Target, an OsmC-like protein from Lachnospiraceae: MESHEYEMHHQDLRYRGIVRQDGQVQVYMQNHCIDSSKEMEFDSKKDTDTSVNLFCAGLLSGILHGICSFMKKEGNPLEDVEAKARVVLDHPLSYLGVKGYEETPRISKITIDLYFYSFLEEEEAIERCKEALKKNILYQTILPAVEIELRYHSSL

Starting binder, a nanobody: EVQLVESGGGLVQPGGSLRLSCAASGFTFSSYIMSWVRQAPGKGLEWIGRISPDGRTKYNPSLKSLVTISRDNSKNTLYLQMNSLRAEDTATYYCARVRSPSEGGFDIWGQGTTVTVSS

Folding the sequences together gives this model.
Amino acid sequence: MESHEYEMHHQDLRYRGIVRQDGQVQVYMQNHCIDSSKEMEFDSKKDTDTSVNLFCAGLLSGILHGICSFMKKEGNPLEDVEAKARVVLDHPLSYLGVKGYEETPRISKITIDLYFYSFLEEEEAIERCKEALKKNILYQTILPAVEIELRYHSSL
Amino acid sequence: EVQLVESGGGLVQPGGSLRLSCAASGFTFSSYIMSWVRQAPGKGLEWIGRISPDGRTKYNPSLKSLVTISRDNSKNTLYLQMNSLRAEDTATYYCARVRSPSEGGFDIWGQGTTVTVSS
Repeated sequence: MESHEYEMHHQDLRYRGIVRQDGQVQVYMQNHCIDSSKEMEFDSKKDTDTSVNLFCAGLLSGILHGICSFMKKEGNPLEDVEAKARVVLDHPLSYLGVKGYEETPRISKITIDLYFYSFLEEEEAIERCKEALKKNILYQTILPAVEIELRYHSSL
Repeated sequence: EVQLVESGGGLVQPGGSLRLSCAASGFTFSSYIMSWVRQAPGKGLEWIGRISPDGRTKYNPSLKSLVTISRDNSKNTLYLQMNSLRAEDTATYYCARVRSPSEGGFDIWGQGTTVTVSS
């Protein structure tokens, strides 16, 4: 199996996915199960646990947890943290199977507006937040594939 | 129902000290960042500083050596200590509740308390 050297450098995570008869997908973790109710429809007025929504929620939450935890560990916690994210999905007609549309559907851009109060001056607070991102698993994973921009708003 | 009421203003001689109080009611004071702001006669608003729920402070750099903000969450009270007062510190002093950072600014203000520094 894995060697001791492998375990010093890697952590394996395992998941089990099941497709139910009603078309829902369940994903089992060690002690928890997430239901994904159905594929995305571009009627954006319904809040459902689509795969894209779960991915984007996980990304946003991972970035927020990582920044806030890092800042707290440095003794400079951010206060009243809020974020707003905009996600651009390309080629929705190709995804929907409309004849004549052959491009690969993908997320092409993510913009996150981060709002907070800090005891640091704005420039320093931003630089420390950027440092936090260097070890953020989800951010670093998608960075090569998706244009991702954080905009920092240190309120007075 | 939500209220902020300042007190402790008055006439003070140059070089003197004064402690202002702000009594909060109608909301969970211990959960909010609070701020002091002043307005000298005929002038615009000048931010003094803010204090987080856990007591950490940030000050206007031009006033940092002159003021200290504190709070007592058990008494729902915000304080402003001012030392070495000068005539230019004559102003109406307001306490204010800080909004969420995405909205910015202040959503609740007190009526203000007037401090006059004069010989």

The site spans strands and loops of the target, combining acidic Glu79, Asp80, Glu82 and Glu121 with aromatic Tyr115, Phe116, Tyr117 and Phe119 and the terminal Leu156. The nanobody meets it mainly through its CDR2 and CDR3 loops. Numbering is sequential along each chain, and residues belong to the binder unless assigned to the target. Nothing here is measured: all structures and outcomes are computed predictions.

## Candidate 1

Problem: Arg50 in CDR2 lies against target Tyr117 and Leu156 and hydrogen-bonds to the target backbone at Ser118 and Leu156. What does Arg50→Met do?

Solution: It ranks better and becomes the working design. Met50 gives up the hydrogen bonds and rests on target Phe119 and Leu156, which also gain contacts from Ile33 and Val98, respectively. In this setting, nonpolar packing seems to repay the lost bonds.

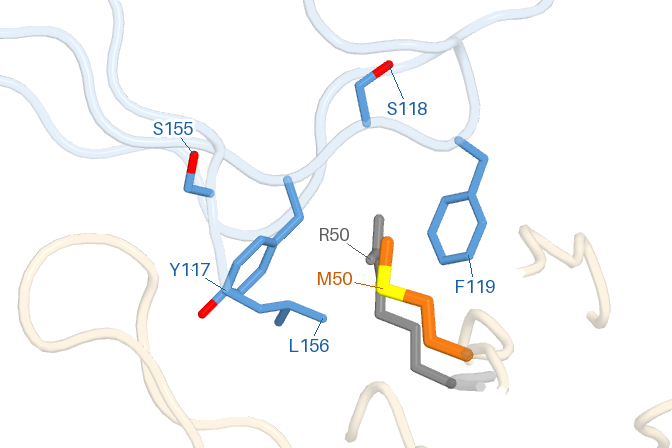
Arg50→Met near target Tyr117, Phe119 and Leu156, with the old side chain gray, the new one orange and target residues blue. These views use one predicted model apiece and draw its polar contacts as dashes; the text counts only contacts that most of the models share.

## Candidate 2

Problem: Met50 touches target Phe119 and Leu156, while Glu103 in CDR3 has no steady partner. How does Met50→Arg/Glu103→Gln fare?

Solution: The pair is predicted to weaken binding and is dropped. Arg50 recovers its backbone bonds, but Ile33 leaves target Phe119 and Arg56 loses a salt bridge to target Glu79. Gln103 makes no lasting contact, so undoing the previous substitution is the likelier cause.

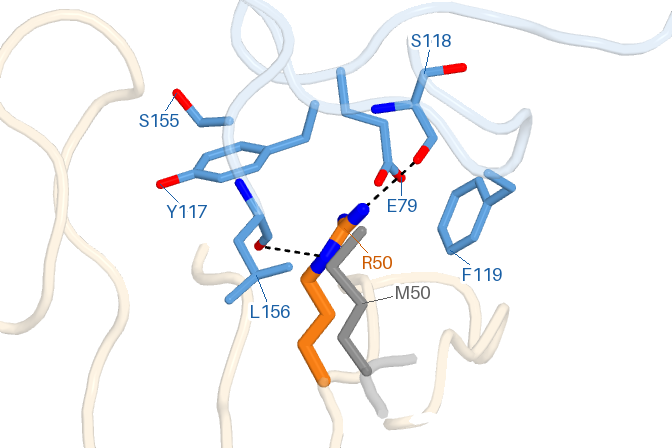
Met50→Arg beside target Tyr117, Ser118, Phe119 and Leu156.

## Candidate 3

Problem: Ser52 in CDR2 sits against target Phe119. What follows from Ser52→Gly?

Solution: The ranking is about the same, and Ser52 stays. Glycine only grazes the ring, suggesting that serine's small contact contributes little here.

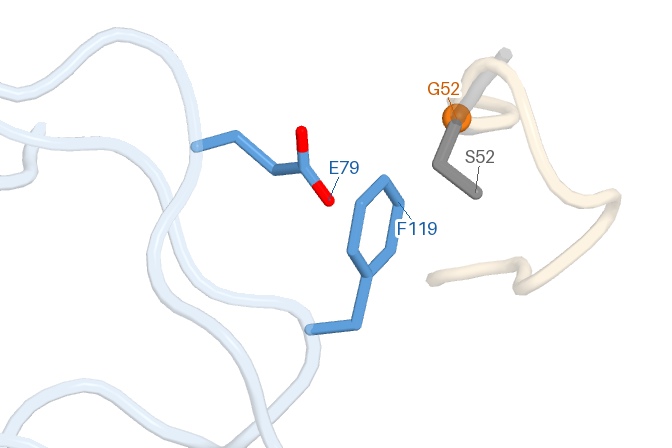
Ser52→Gly with target Glu79 and Phe119.

## Candidate 4

Problem: Pro101 in CDR3 nestles against target Asp80, Tyr115, Phe116 and Tyr117. What is the effect of Pro101→Leu?

Solution: The predicted effect is strongly negative, so proline stays. Leucine keeps both tyrosine contacts but trades target Asp80 and Phe116 for Ser154 and Ser155, and Glu103 comes near the like charge of target Glu82. Proline's compact ring probably both fits this surface and constrains the loop's shape.

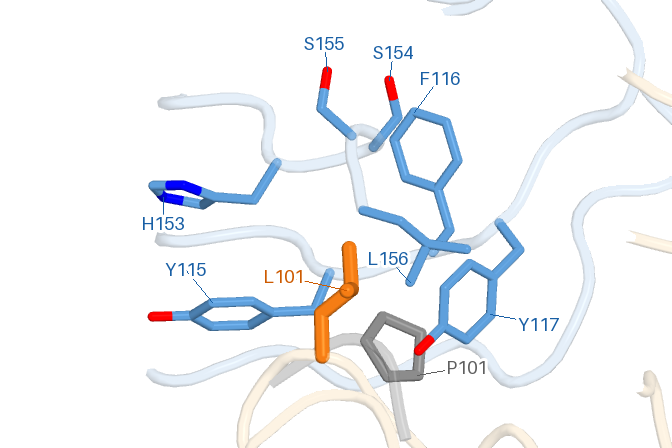
Pro101→Leu among target Tyr115, Phe116, Tyr117, Ser154 and Ser155.

## Candidate 5

Problem: Pro101 contacts target Asp80 and the neighboring aromatics, while Phe106 in CDR3 brushes target Leu156. How does Pro101→Glu/Phe106→Leu compare?

Solution: By the model, it is far less likely to bind, and it is set aside. No reliable binding arrangement emerges, so new contacts cannot be assigned. Replacing the ring with a negative charge near target Asp80 is a plausible cause, though neither substitution is tested alone.

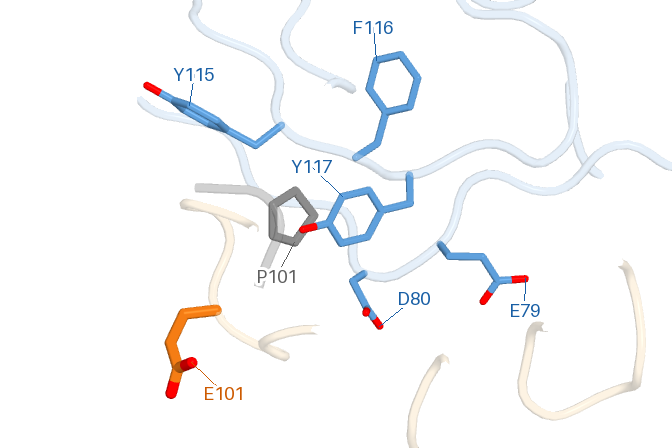
Pro101→Glu, laid onto the earlier design's pose, near target Asp80, Tyr115 and Tyr117.

## Candidate 6

Problem: In CDR3, Val98 touches target Tyr117 and Leu156, and Gly105 skims both. The Arg99 backbone hydrogen-bonds to target Tyr117, and Pro101 occupies the aromatic patch. What happens with Val98→Tyr/Arg99→Tyr/Pro101→Lys/Gly105→Tyr?

Solution: This candidate ranks far worse and is discarded. The model cannot place it on the target with confidence. Bulky tyrosines and the loss of proline may distort the loop, but their shares cannot be separated.

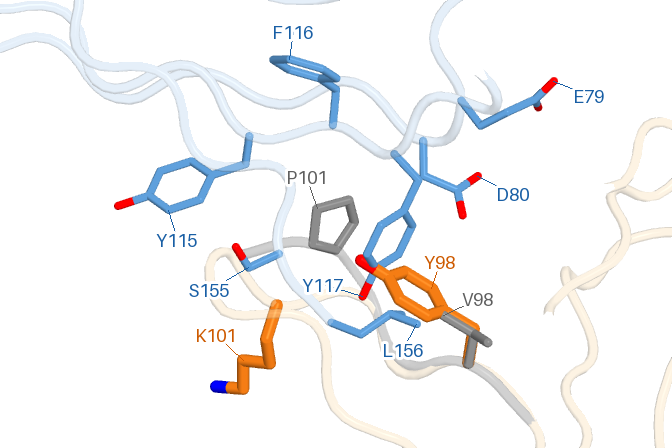
Pro101→Lys and Val98→Tyr, overlaid on the earlier design's pose, with target Asp80, Tyr115, Tyr117 and Leu156.

## Candidate 7

Problem: Met50 rests on target Phe119 and Leu156, and Val98 on target Tyr117 and Leu156. In CDR2, Pro53 and Thr57 just reach target Glu79 and Phe119, respectively. What does Met50→Arg/Pro53→Tyr/Thr57→Ile/Val98→Pro do?

Solution: It is expected to be a stronger binder and becomes the working design. Arg50 bonds to the target backbone at Ser118 and Ser155, and Tyr53 hydrogen-bonds to target Asp80, while Ile57 and Pro98 make only glancing contacts. Ser52 gains a hydrogen bond to target Glu79, and Lys58 a salt bridge to target Glu121.

This wider polar network may explain the gain. No single substitution earns the credit, and Arg50 ranks below methionine in the earlier background.

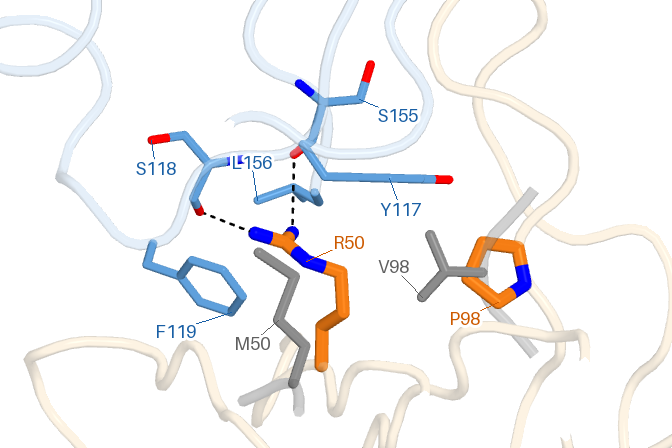
Met50→Arg and Val98→Pro beside target Tyr117, Ser118, Ser155 and Leu156.

## Candidate 8

Problem: Tyr53 hydrogen-bonds to target Asp80. How does Tyr53→Lys fare?

Solution: The substitution is predicted to weaken binding, and tyrosine stays. Lys53 forms a salt bridge with target Asp80, but Lys58 loses its bridge to target Glu121 and Ser52 leaves target Phe119. The new charge pair may not repay those losses.

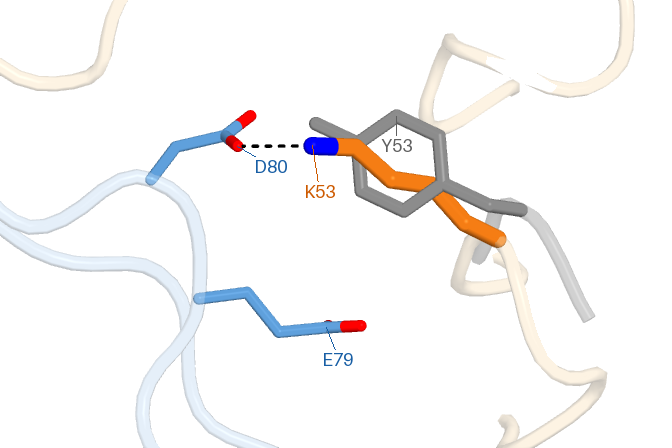
Tyr53→Lys with target Glu79 and Asp80.

## Candidate 9

Problem: Tyr59 in CDR2 lightly touches target Glu121. What comes of Tyr59→Phe?

Solution: Predicted binding is essentially unchanged, and Tyr59 is retained. Phenylalanine has no steady target contact, so the hydroxyl appears to matter little at this edge.

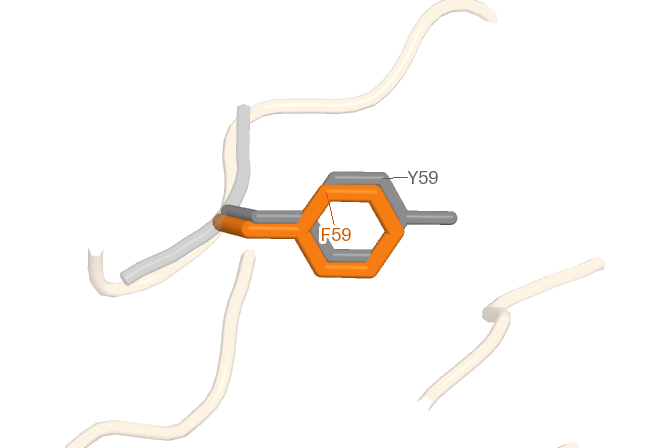
Tyr59→Phe, with no target residue close enough to draw.

## Candidate 10

Problem: Ser102 in CDR3 touches target Tyr115 and hydrogen-bonds to target Glu82 through both side chain and backbone. Glu103 has no steady partner. What is the effect of Ser102→Met/Glu103→Gln?

Solution: The predicted effect is positive, and both enter the working design. Met102 lies along target Glu82, Lys84 and Tyr115, and Arg56 gains a hydrogen bond to target Asn76. Methionine may gain by covering the ring and the carbon stems of the charged side chains. Gln103 stays free, but removing a negative charge near an acidic site could also help.

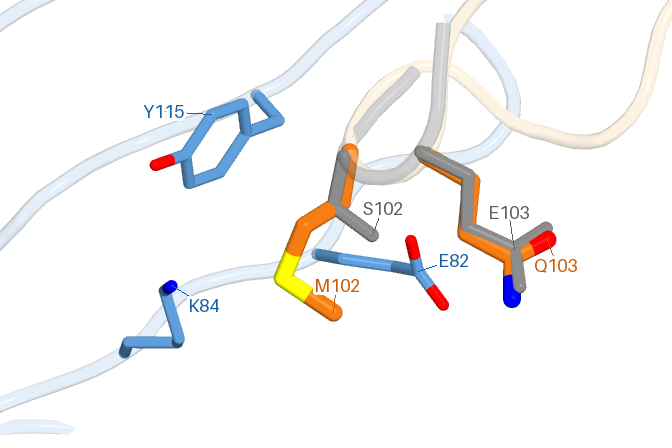
Ser102→Met/Glu103→Gln near target Glu82, Lys84 and Tyr115.

## Candidate 11

Problem: Ile57 grazes target Phe119, and Pro98 grazes target Tyr117. How does Ile57→Leu/Pro98→Ser compare?

Solution: It ranks worse and is not kept. The new residues touch just as lightly, so their own contacts do not explain the result. Arg56 loses its bonds to target Gly75 and Asn76, and Lys58 its bridge to target Glu121, perhaps through altered loop shape.

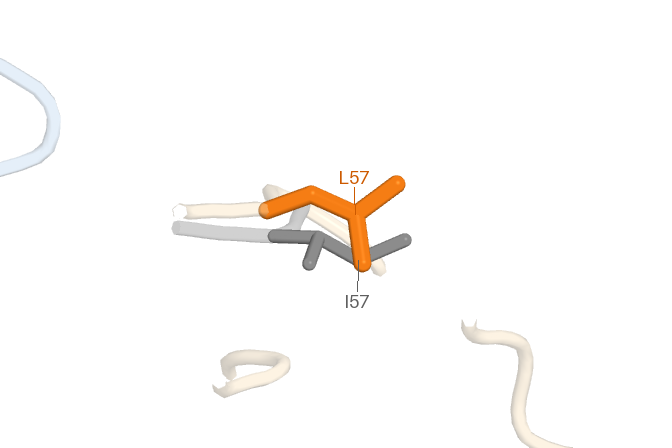
Ile57→Leu, with no target residue near enough to show.

## Candidate 12

Problem: Arg50 bonds to the target backbone at Ser118 and Ser155, and Tyr53 to target Asp80. Arg56 engages target Gly75, Asn76 and Phe119, while Arg99 skims target Tyr117. What follows from Arg50→Lys/Tyr53→Arg/Arg56→Gly/Arg99→Lys?

Solution: It ranks about level with the working design, which stands. Lys50 preserves the backbone bonds, Arg53 forms salt bridges with target Glu79 and Asp80, and Lys99 remains marginal. Gly56 loses the arginine's hydrogen bonds, and the Lys58 bridge disappears. Gains and losses may cancel.

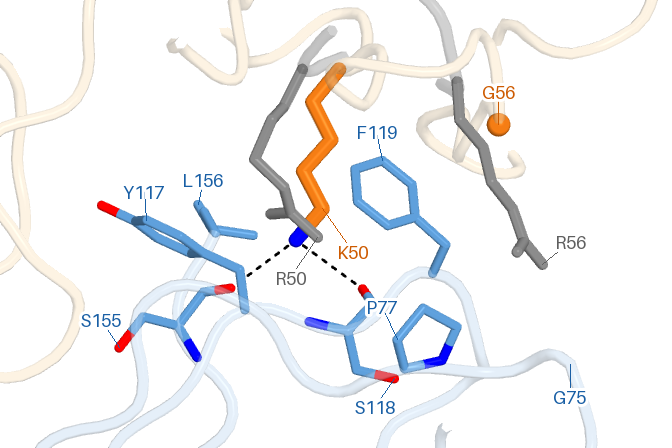
Arg50→Lys and Arg56→Gly with target Gly75, Ser118, Phe119 and Ser155.

## Candidate 13

Problem: Tyr53 bonds to target Asp80 and Ser100 to target Glu82. Asp54 has no steady contact, and Met102 covers target Glu82, Lys84 and Tyr115. What does Tyr53→Ser/Asp54→Ser/Ser100→Arg/Met102→Ser do?

Solution: A much weaker binder is expected, and the set is dropped. Arg100 makes a salt bridge to target Glu82 and bonds to the backbone of target Val81, while Ser54 brushes target Glu79. However, Ser53 loses target Asp80 and Ser102 misses target Lys84. Shortening those two side chains may cost more than the arginine adds.

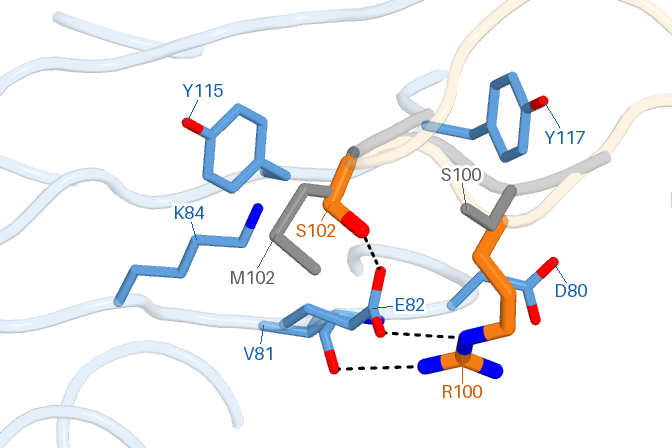
Met102→Ser and Ser100→Arg beside target Val81, Glu82, Lys84 and Tyr115.

## Candidate 14

Problem: Pro101 fits against target Asp80, Tyr115, Phe116 and Tyr117, and its backbone bonds to target Ser155. What happens with Pro101→Gly?

Solution: Binding is predicted to weaken greatly, so proline remains. Glycine keeps the backbone bond but none of the packing. As with leucine, the ring's fit and rigidity are probably what is missing.

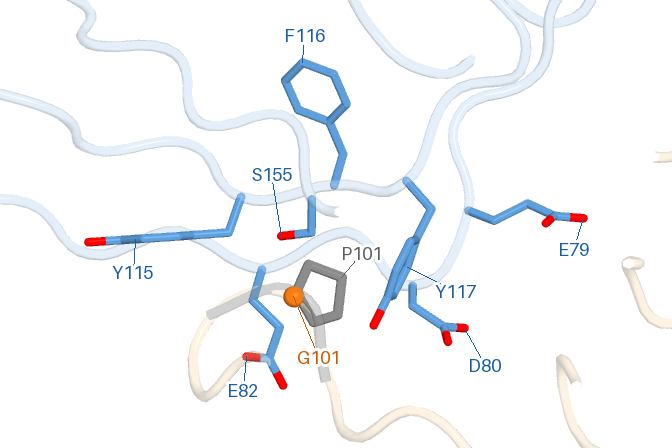
Pro101→Gly among target Asp80, Tyr115, Phe116, Tyr117 and Ser155.

## Candidate 15

Problem: Ser52 engages target Glu79 and Phe119, Tyr53 bonds to target Asp80, Pro98 brushes target Tyr117, and Pro101 sits on the aromatic patch. How does Ser52→Arg/Tyr53→Gly/Pro98→Asp/Pro101→Val fare?

Solution: It ranks far worse and is not adopted. Its placement is too uncertain to read contacts from. The result agrees with the other replacements of Pro101, although any of these substitutions could contribute.

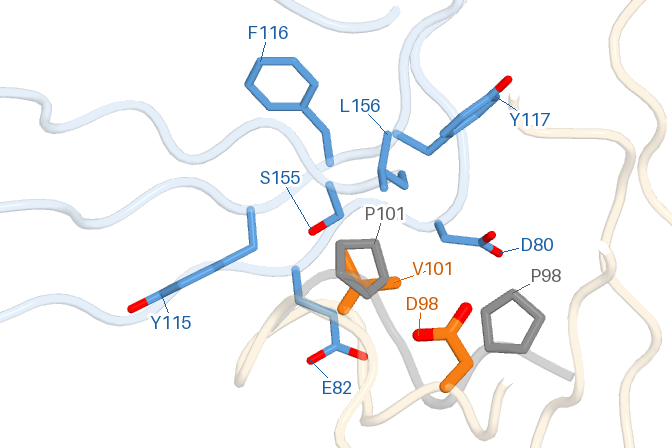
Pro101→Val and Pro98→Asp, placed on the earlier design's pose, near target Asp80, Tyr115, Phe116 and Tyr117.

## What the predictions favor

The best design overall is candidate 10: EVQLVESGGGLVQPGGSLRLSCAASGFTFSSYIMSWVRQAPGKGLEWIGRISYDGRIKYNPSLKSLVTISRDNSKNTLYLQMNSLRAEDTATYYCARPRSPMQGGFDIWGQGTTVTVSS

It carries Pro53→Tyr/Thr57→Ile/Val98→Pro/Ser102→Met/Glu103→Gln, ranks far better than the start, and has a confidently predicted interface.

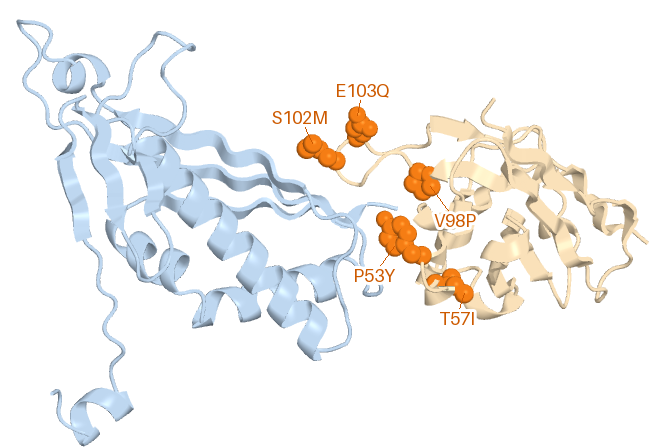
The final complex, with the target pale blue, the binder pale orange and side chains that differ from the start as orange spheres.

The predictions most clearly favor proline at binder position 101, against target Asp80, Tyr115, Phe116 and Tyr117. Every candidate that replaces it ranks far worse. Next to it they favor a long nonpolar side chain at 102 with a neutral residue at 103, a gain seen only as a pair.

In CDR2, the favored design pairs Tyr53 with target Asp80, Arg56 with target Gly75 and Asn76, and Lys58 with target Glu121. Position 50 accepts a long side chain that reaches target Leu156, either methionine for packing or, in the later background, a basic residue that also bonds to the target backbone. Ile57 and Pro98 are preferred together over leucine and serine, despite their light contacts.

Besides replacing Pro101, the predictions argue against candidates that cut Tyr53 and Met102 down to small residues. They also discourage adding positive charge merely because the site is acidic, since the candidates with new salt bridges from positions 53 or 100 lose other contacts and rank no better.